Biochemist: This site poses a mixed chemical problem. The target, a DUF2922 domain-containing protein from Curtobacterium, offers a helical face where small alanines (A27, A31, A34, A38) sit among polar or charged residues such as Q26, E30, R35 and Q37. Beside it are V41 and a loop with P47 and D48. A binder has to cover the greasy parts without stranding the polar ones. Our starting point is a nanobody, numbered sequentially along the chain.
Target sequence: MADPIFEQVFTVARGDEAITSYQMTQAKAEADLARVQAAMVTASLTPDIVLATVEKTTTYGKPIPITA
Starting nanobody: QVQLVESGGRLVQTGGSLRLSCAASGDTSSITTTGWFRQAPGKEREFVAAIAGSYGSTYYADSVAGRFTISRDNAKNTVALQMNSLKPEDTAIYYCAAIVRLSSSDYAVYWGQGTQVTVSS

The two are predicted to dock like this:
């Protein structure tokens, strides 16, 4: 059993929900923000989304045996 | 409140270059994203380019990617659109837009008055 990996990752959120994939850098999540806000403006929607940080914890289980 | 003023639109020949500028004034610290849109006669307004966040990350429409570059000067509260390899289909009124967070749950989009770009064949 492996030790937990702690990471801070970035996303675009609406309210309490992440609406884009997690990004390893703030700059990549900001590009997602620009893209989605532009799409919302194009669709005449209120662009009420924000950049958010997410504390990600990963714990890998035991390897799955592969036979053959 | 945010006021936006575009400038730099003019007549240029196919293959030419032009730089548009968008000056922002008022409560500019609440701007989350600034972008350019354009509208040709008889067509719907379409997205061109946007710049967002503290890193100034950019996004471009497919039709302009590789030819146009959006940039921001926070000291001057300006956003610029460098347009290279211009084509007649780039002819439009170009609008600057700013997305502003007014409160935790209240957002607004502010528009400039537009600047005319005409690309002759």
């Amino acid at each position: 059993m492996a030790d937990p990996i702690f990471e801070q990752v970035f996303t675009v959120a609406r309210g309490d929900e992440a609406i884009t994939s997690y990004q390893m850098t703030q700059a990549k999540a900001e590009a997602d923000l620009a893209r989605v806000q532009a799409a919302m403006v194009t669709a005449s929607l209120t662009p009420d989304i924000v950049l958010a940080t997410v504390e990600k914890t990963t714990t890998y289980g035991k390897p799955i045996p592969i036979t053959a | 409140q945010v006021q936006l003023v575009e400038s730099g639109g003019r007549l240029v020949q196919t293959g030419g270059s032009l730089r548009l500028s968008c000056a922002a004034s008022g409560d500019t610290s609440s701007i989350t994203t600034t972008g350019w849109f354009r509208q040709a006669p008889g067509k719907e307004r379409e997205f061109v380019a946007a710049i967002a966040g503290s890193y100034g990350s950019t996004y471009y429409a497919d039709s302009v990617a590789g030819r146009f570059t959006i940039s921001r000067d926070n000291a001057k509260n300006t956003v610029a659109l460098q347009m290279n390899s211009l084509k007649p289909e780039d002819t439009a009124i170009y609008y600057c837009a700013a997305i502003v967070r007014l409160s935790s749950s209240d957002y607004a989009v502010y528009w400039g008055q537009g600047t005319q770009v005409t690309v002759s064949s």

Structural biologist: Keep one caution in mind: the structures are models, and every verdict on binding is also computed, from how a structure predictor rates the interface. Nothing here is measured.

Biochemist: Let's begin in and beside CDR2, with A50W+Y55R. What does that pair do to the starting design?

Structural biologist: It is expected to hurt, so the start remains the running best. Before the swap, the binder's A50 only grazes the target's A34. Y55 does much more, lying against Q26, A27 and E30 while its backbone hydrogen-bonds to E30. Neither W50 nor R55 settles into a position the model trusts. Arginine lacks tyrosine's aromatic ring, which may matter here, but the two swaps are not separated.

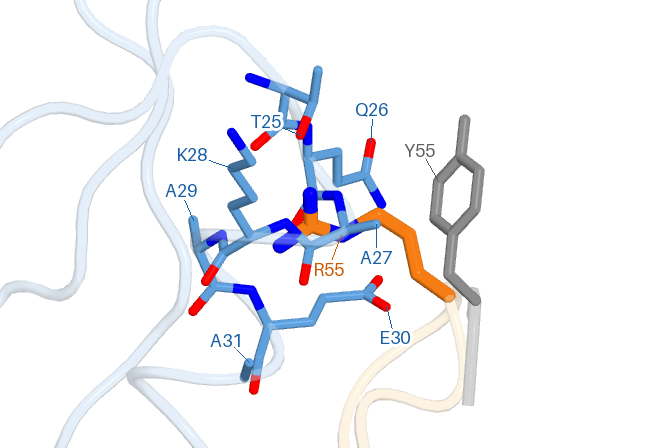
Y55R in close-up, laid onto the earlier design's pose, with the old side chain gray, the new one orange and target residues including Q26, A27 and E30 blue. Here and below, any dashes link polar atoms that lie close in one sampled model; some don't hold up in repeat predictions, and the text doesn't count them.

Biochemist: Now G56S+S104R, one swap in CDR2 and one in CDR3.

Structural biologist: This pair is expected to help, and both swaps carry forward into a new running best. The direct contacts don't say why. Residue 56 touches E30 only lightly before and after, and residue 104 has no lasting contact with the target either way. The one recorded gain is elsewhere: the binder's T33 now rests against A34. Which swap deserves the credit is unknown.

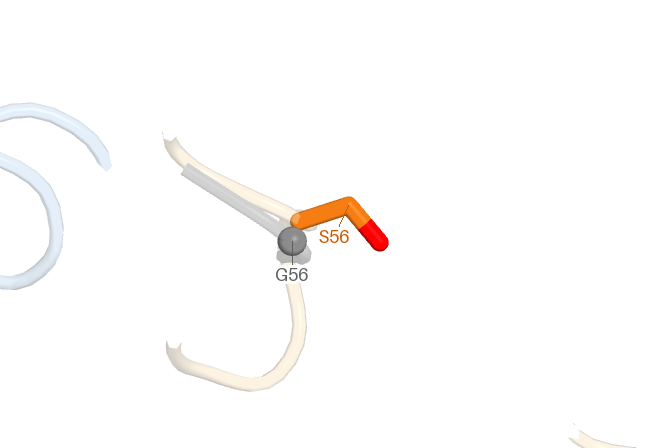
G56S in close-up, with no target residue near enough to be drawn.

Biochemist: On that design, try T33K+T58I, in CDR1 and CDR2.

Structural biologist: It is expected to hurt badly, and the running best stays put. T33 packs against A34 and hydrogen-bonds to Q37, while T58 just brushes A31. Neither replacement gets a reliable placement. Lysine's long, charged chain is probably a poor substitute for a small threonine beside an alanine, though T58I could share the blame.

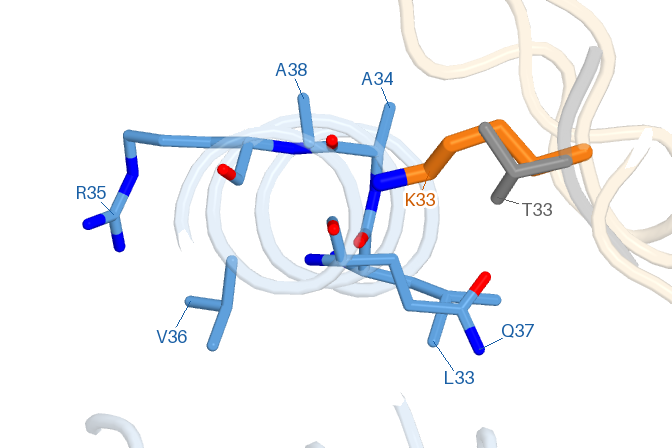
T33K in close-up, laid onto the earlier design's pose, with target residues including A34 and Q37.

Biochemist: Next, two neighbours in CDR2: S54R+Y55G.

Structural biologist: A large loss is expected, so neither swap is kept. In the running best, the backbones of S54 and Y55 both hydrogen-bond to E30, and the Y55 ring covers Q26, A27 and E30. With R54 and G55, the model is unsure where either residue goes. Glycine has no side chain to replace that ring, which is a likely part of the problem, but R54 arrives at the same time.

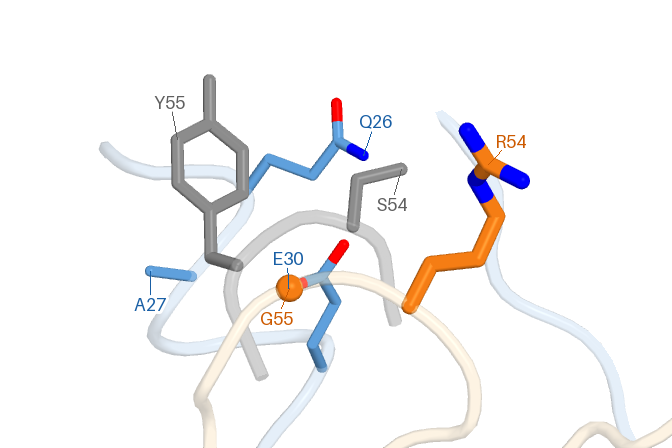
Y55G and S54R in close-up, with target residues Q26, A27 and E30.

Biochemist: What if Y55G comes with a CDR3 swap instead, as Y55G+I99L?

Structural biologist: Again the design is expected to hurt binding severely, and the running best is unchanged. Y55 gives up the same helix contacts. I99 normally packs against Q37, V41 and P47, and L99 has no dependable pose there. Leucine is about as greasy as isoleucine, so the missing tyrosine ring may be the heavier cost. That is only an inference, since L99 is not tried alone.

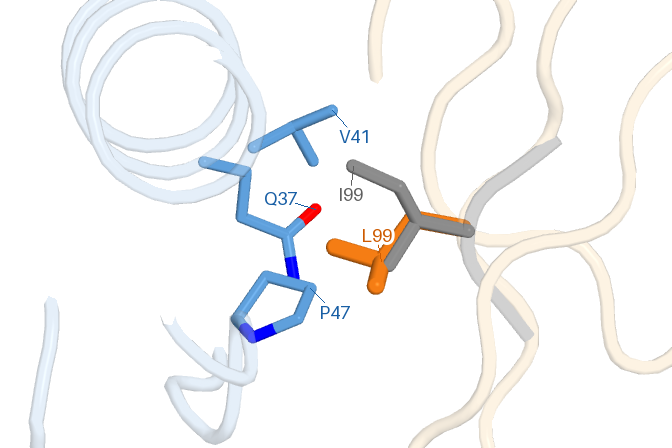
I99L in close-up, laid onto the earlier design's pose, with target residues Q37, V41 and P47.

Biochemist: Consider T33I+S57G, then, in CDR1 and CDR2.

Structural biologist: This one is expected to hurt by a wide margin, and the running best holds. T33 loses its trusted position beside A34 and Q37. S57, whose side chain hydrogen-bonds to E30 and to the backbone of A27 while packing on E30 and A31, becomes a glycine with no clear placement. Both swaps remove a hydroxyl that was hydrogen-bonding, a plausible cost, but the pair can't tell us which loss matters more.

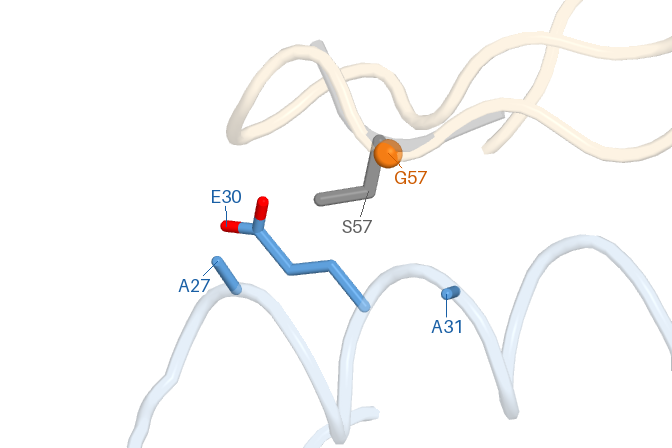
S57G in close-up, laid onto the earlier design's pose, with target residues A27, E30 and A31.

Biochemist: And I99T+Y107R, both in CDR3?

Structural biologist: It is expected to hurt greatly, so neither goes forward. I99 sits against Q37, V41 and P47, and Y107 lies over P47 and D48. The model can't place T99 or R107 with confidence. Threonine is more polar than isoleucine, so it probably suits V41 and P47 less well. R107's own share is unresolved.

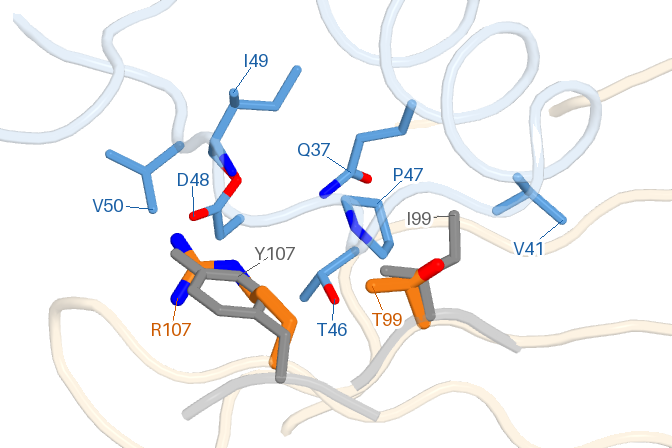
Y107R and I99T in close-up, laid onto the earlier design's pose, with target residues including Q37, V41, P47 and D48.

Biochemist: Here is a single swap: S57F, in CDR2.

Structural biologist: A heavy loss is expected, and the running best keeps its serine. Because nothing else changes, the effect belongs to this position. The small S57 hydrogen-bonds to E30 and to the backbone of A27, and it packs on E30 and A31. F57 has no assured pose. Phenylalanine is much larger and can't make a side-chain hydrogen bond, so it likely fits poorly in that spot.

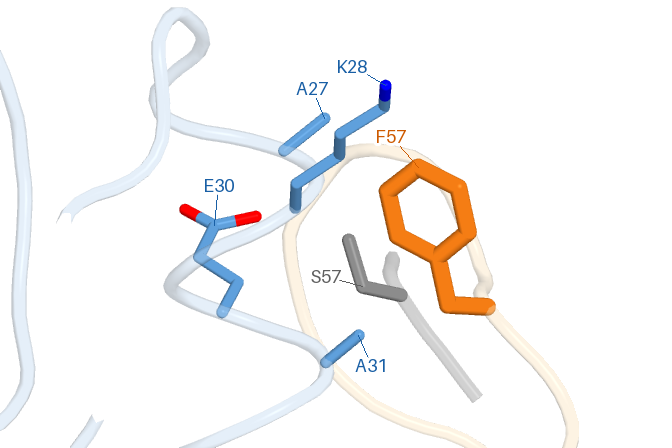
S57F in close-up, with target residues A27, K28, E30 and A31.

Biochemist: Staying in CDR2, take Y55H+Y59R.

Structural biologist: The pair is expected to hurt strongly, leaving the running best as it was. Y55 holds its usual place over Q26, A27 and E30, and Y59 lies against R35. Neither H55 nor R59 is placed convincingly. An arginine at 59 would bring positive charge towards the target's own R35, which may be unfavourable. H55 could contribute as well.

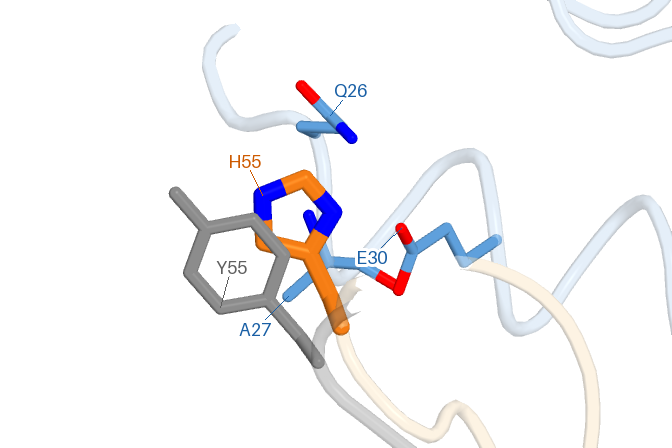
Y55H in close-up, laid onto the earlier design's pose, with target residues Q26, A27 and E30.

Biochemist: The same two positions with aromatics: Y55F+Y59W.

Structural biologist: This design is expected to hurt, though less drastically than the previous one, and the tyrosines stay. The contacts don't explain it. F55 keeps everything recorded for Y55, both the packing on Q26, A27 and E30 and the backbone hydrogen bond to E30. W59 still packs on R35 and even adds A34. Contacts alone are evidently not the whole of the prediction.

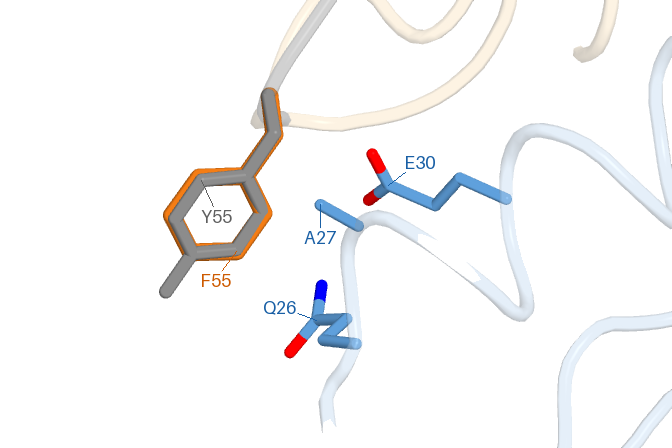
Y55F in close-up, with target residues Q26, A27 and E30.

Biochemist: Then S57D+Y59W, so the tryptophan comes with a different partner.

Structural biologist: It is expected to hurt severely, and the running best doesn't move. S57 loses its well-defined hydrogen bonds to E30 and the backbone of A27, and Y59 its clear position on R35. The new residues have no confident placement. D57 would put negative charge near the target's E30, and that repulsion is a reasonable suspect, but W59 is present too.

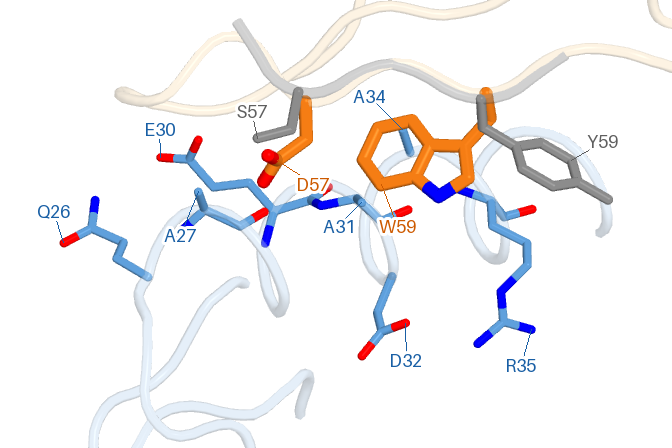
Y59W and S57D in close-up, laid onto the earlier design's pose, with target residues including A27, E30, A34 and R35.

Biochemist: Back to CDR3 with I99H on its own.

Structural biologist: This swap is expected to hurt a great deal, so I99 remains. Here the result is isolated. Isoleucine packs on Q37, V41 and P47, whereas the model finds no settled position for histidine. The likely reason is polarity: histidine is a weaker match for the greasy surface of V41 and P47.

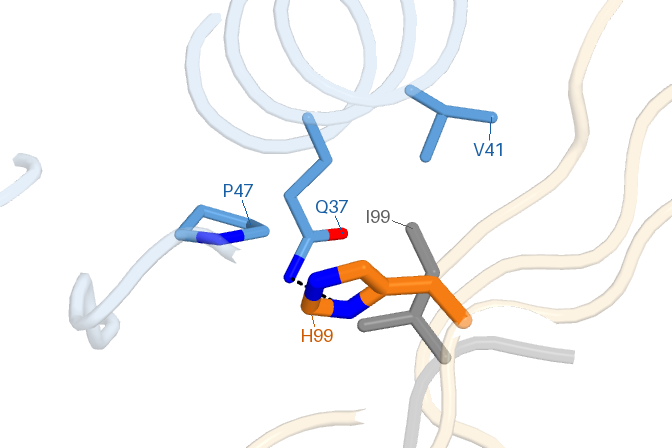
I99H in close-up, with target residues Q37, V41 and P47.

Biochemist: What about T32Y+A52N, in CDR1 and CDR2?

Structural biologist: Binding is expected to suffer badly, and both swaps are dropped. T32 hydrogen-bonds to Q37, and A52 tucks against A34. Y32 and N52 both lack a reliable pose. Each is larger than the residue it replaces, so crowding is possible, but the pair doesn't show where.

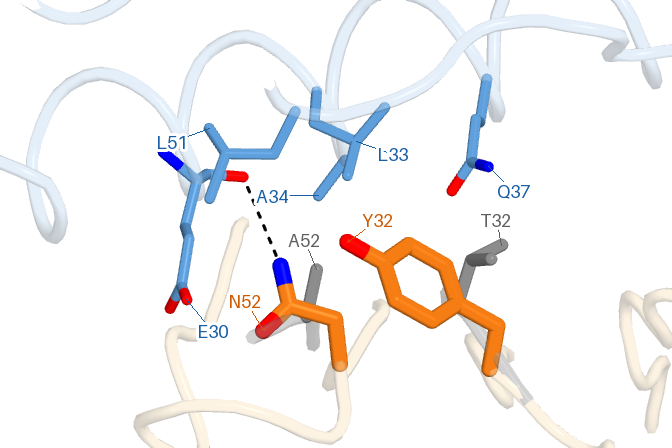
A52N and T32Y in close-up, with target residues E30, L33, A34, Q37 and L51.

Biochemist: Now a lone CDR3 swap, Y107S.

Structural biologist: It is expected to help, and S107 joins the running best. The contacts would not have suggested this. Y107 packs on P47 and D48, while S107 merely skims T46, P47 and D48. Elsewhere T32 loses its hydrogen bond to Q37, T33 its packing on A34, and I99 its packing on V41. Perhaps the bulky tyrosine was holding the loop awkwardly, but the listed contacts can't confirm that.

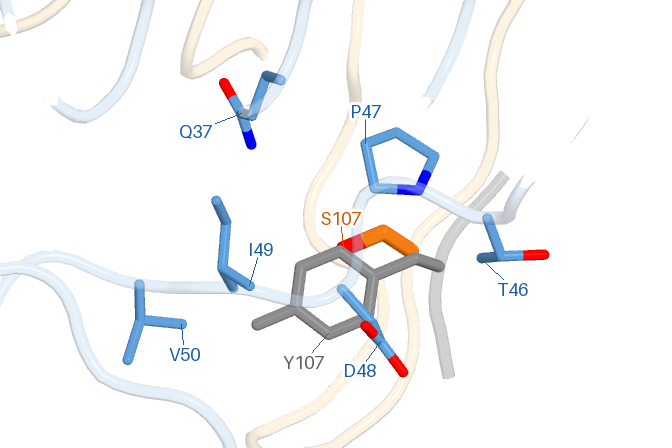
Y107S in close-up, with target residues including Q37, T46, P47 and D48.

Biochemist: On that background, try S56G+S57G. It restores the original glycine at 56 and puts a second one beside it.

Structural biologist: The pair is expected to help, so both glycines carry forward. S57 gives up its side-chain hydrogen bonds to E30 and the backbone of A27. In exchange, the backbones of G56 and G57 both hydrogen-bond to E30, A52 now packs on E30, and S54 hydrogen-bonds to Q26. Losing two side chains may let this stretch sit closer to the helix. G57 appeared earlier with T33I in a losing design, so its value may depend on its partners.

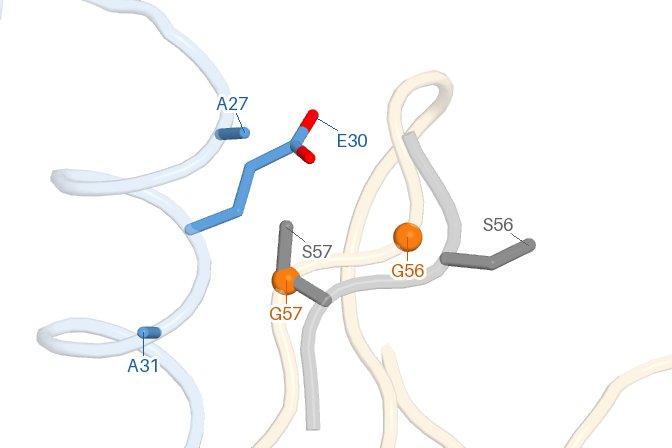
S57G and S56G in close-up, with target residues A27, E30 and A31.

Biochemist: And G57S+S107N, with serine back at 57 and asparagine at 107?

Structural biologist: It is expected to hurt badly, and the running best keeps G57 and S107. S57 recovers its old hydrogen bonds and packing, N107 hydrogen-bonds to the backbone of P47, and Y59 gains packing on A38. Against that, G56 loses its backbone hydrogen bond to E30, A52 its packing on E30, and V109 its packing on P47. The new bonds apparently don't make up for those losses, though the two swaps can't be weighed separately.

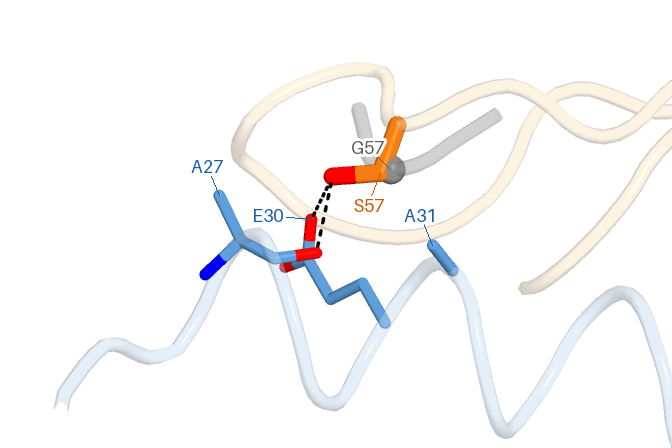
G57S in close-up, with target residues A27, E30 and A31.

Biochemist: Where does that leave us?

Structural biologist: The overall best is the design with S104R, Y107S and S57G relative to the start, position 56 being glycine again. It is predicted to be far better than the starting nanobody, with moderate confidence in the interface.
Final nanobody: QVQLVESGGRLVQTGGSLRLSCAASGDTSSITTTGWFRQAPGKEREFVAAIAGSYGGTYYADSVAGRFTISRDNAKNTVALQMNSLKPEDTAIYYCAAIVRLSRSDSAVYWGQGTQVTVSS

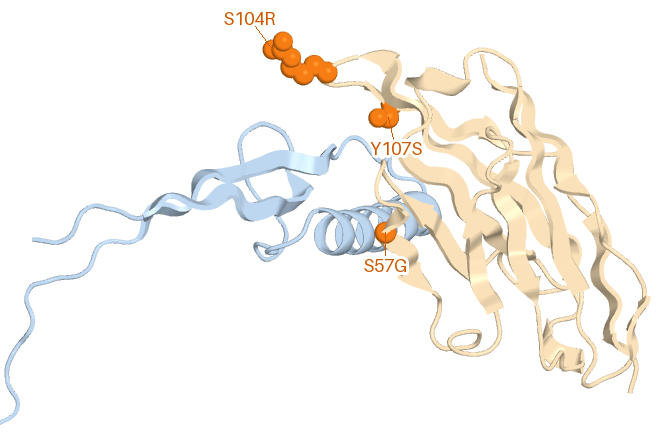
The whole final complex, with the target pale blue, the binder pale orange and the side chains that differ from the start shown as orange spheres.

Biochemist: So what does this target want from a binder?

Structural biologist: The predictions favor a CDR2 that lies close along the helix around E30. Y55 anchors it: arginine, glycine, histidine and phenylalanine all appear there only in losing designs, though always with a partner swap. Near it, S54 and A52 suggest small residues. Position 57 also seems to want something small and uncharged. Phenylalanine fails there alone, while glycine does well beside G56 in the later background.

Biochemist: And the other loops?

Structural biologist: In CDR3, the predictions favor a greasy I99 against Q37 and P47. Histidine fails there by itself, and leucine and threonine fail in pairs. At 107, serine beats tyrosine in a clean comparison, while arginine and asparagine lose in company. T33 in CDR1 looks best left as a small hydroxyl residue facing Q37, and Y59 best left as tyrosine near A34 and R35, but neither is tested alone. The framework's F37, F47 and W111 cover V41 and A38 and are never changed.

Biochemist: What should a designer avoid?

Structural biologist: Be wary of bulk at 57, polar replacements at 99, and new charge placed directly against the helix, though every charged swap there comes with a partner. R104 is a different case: it makes no lasting contact and its own effect is never isolated. The last lesson is about judgment. More contacts don't guarantee a better prediction, as Y107S and G57S+S107N show from opposite sides.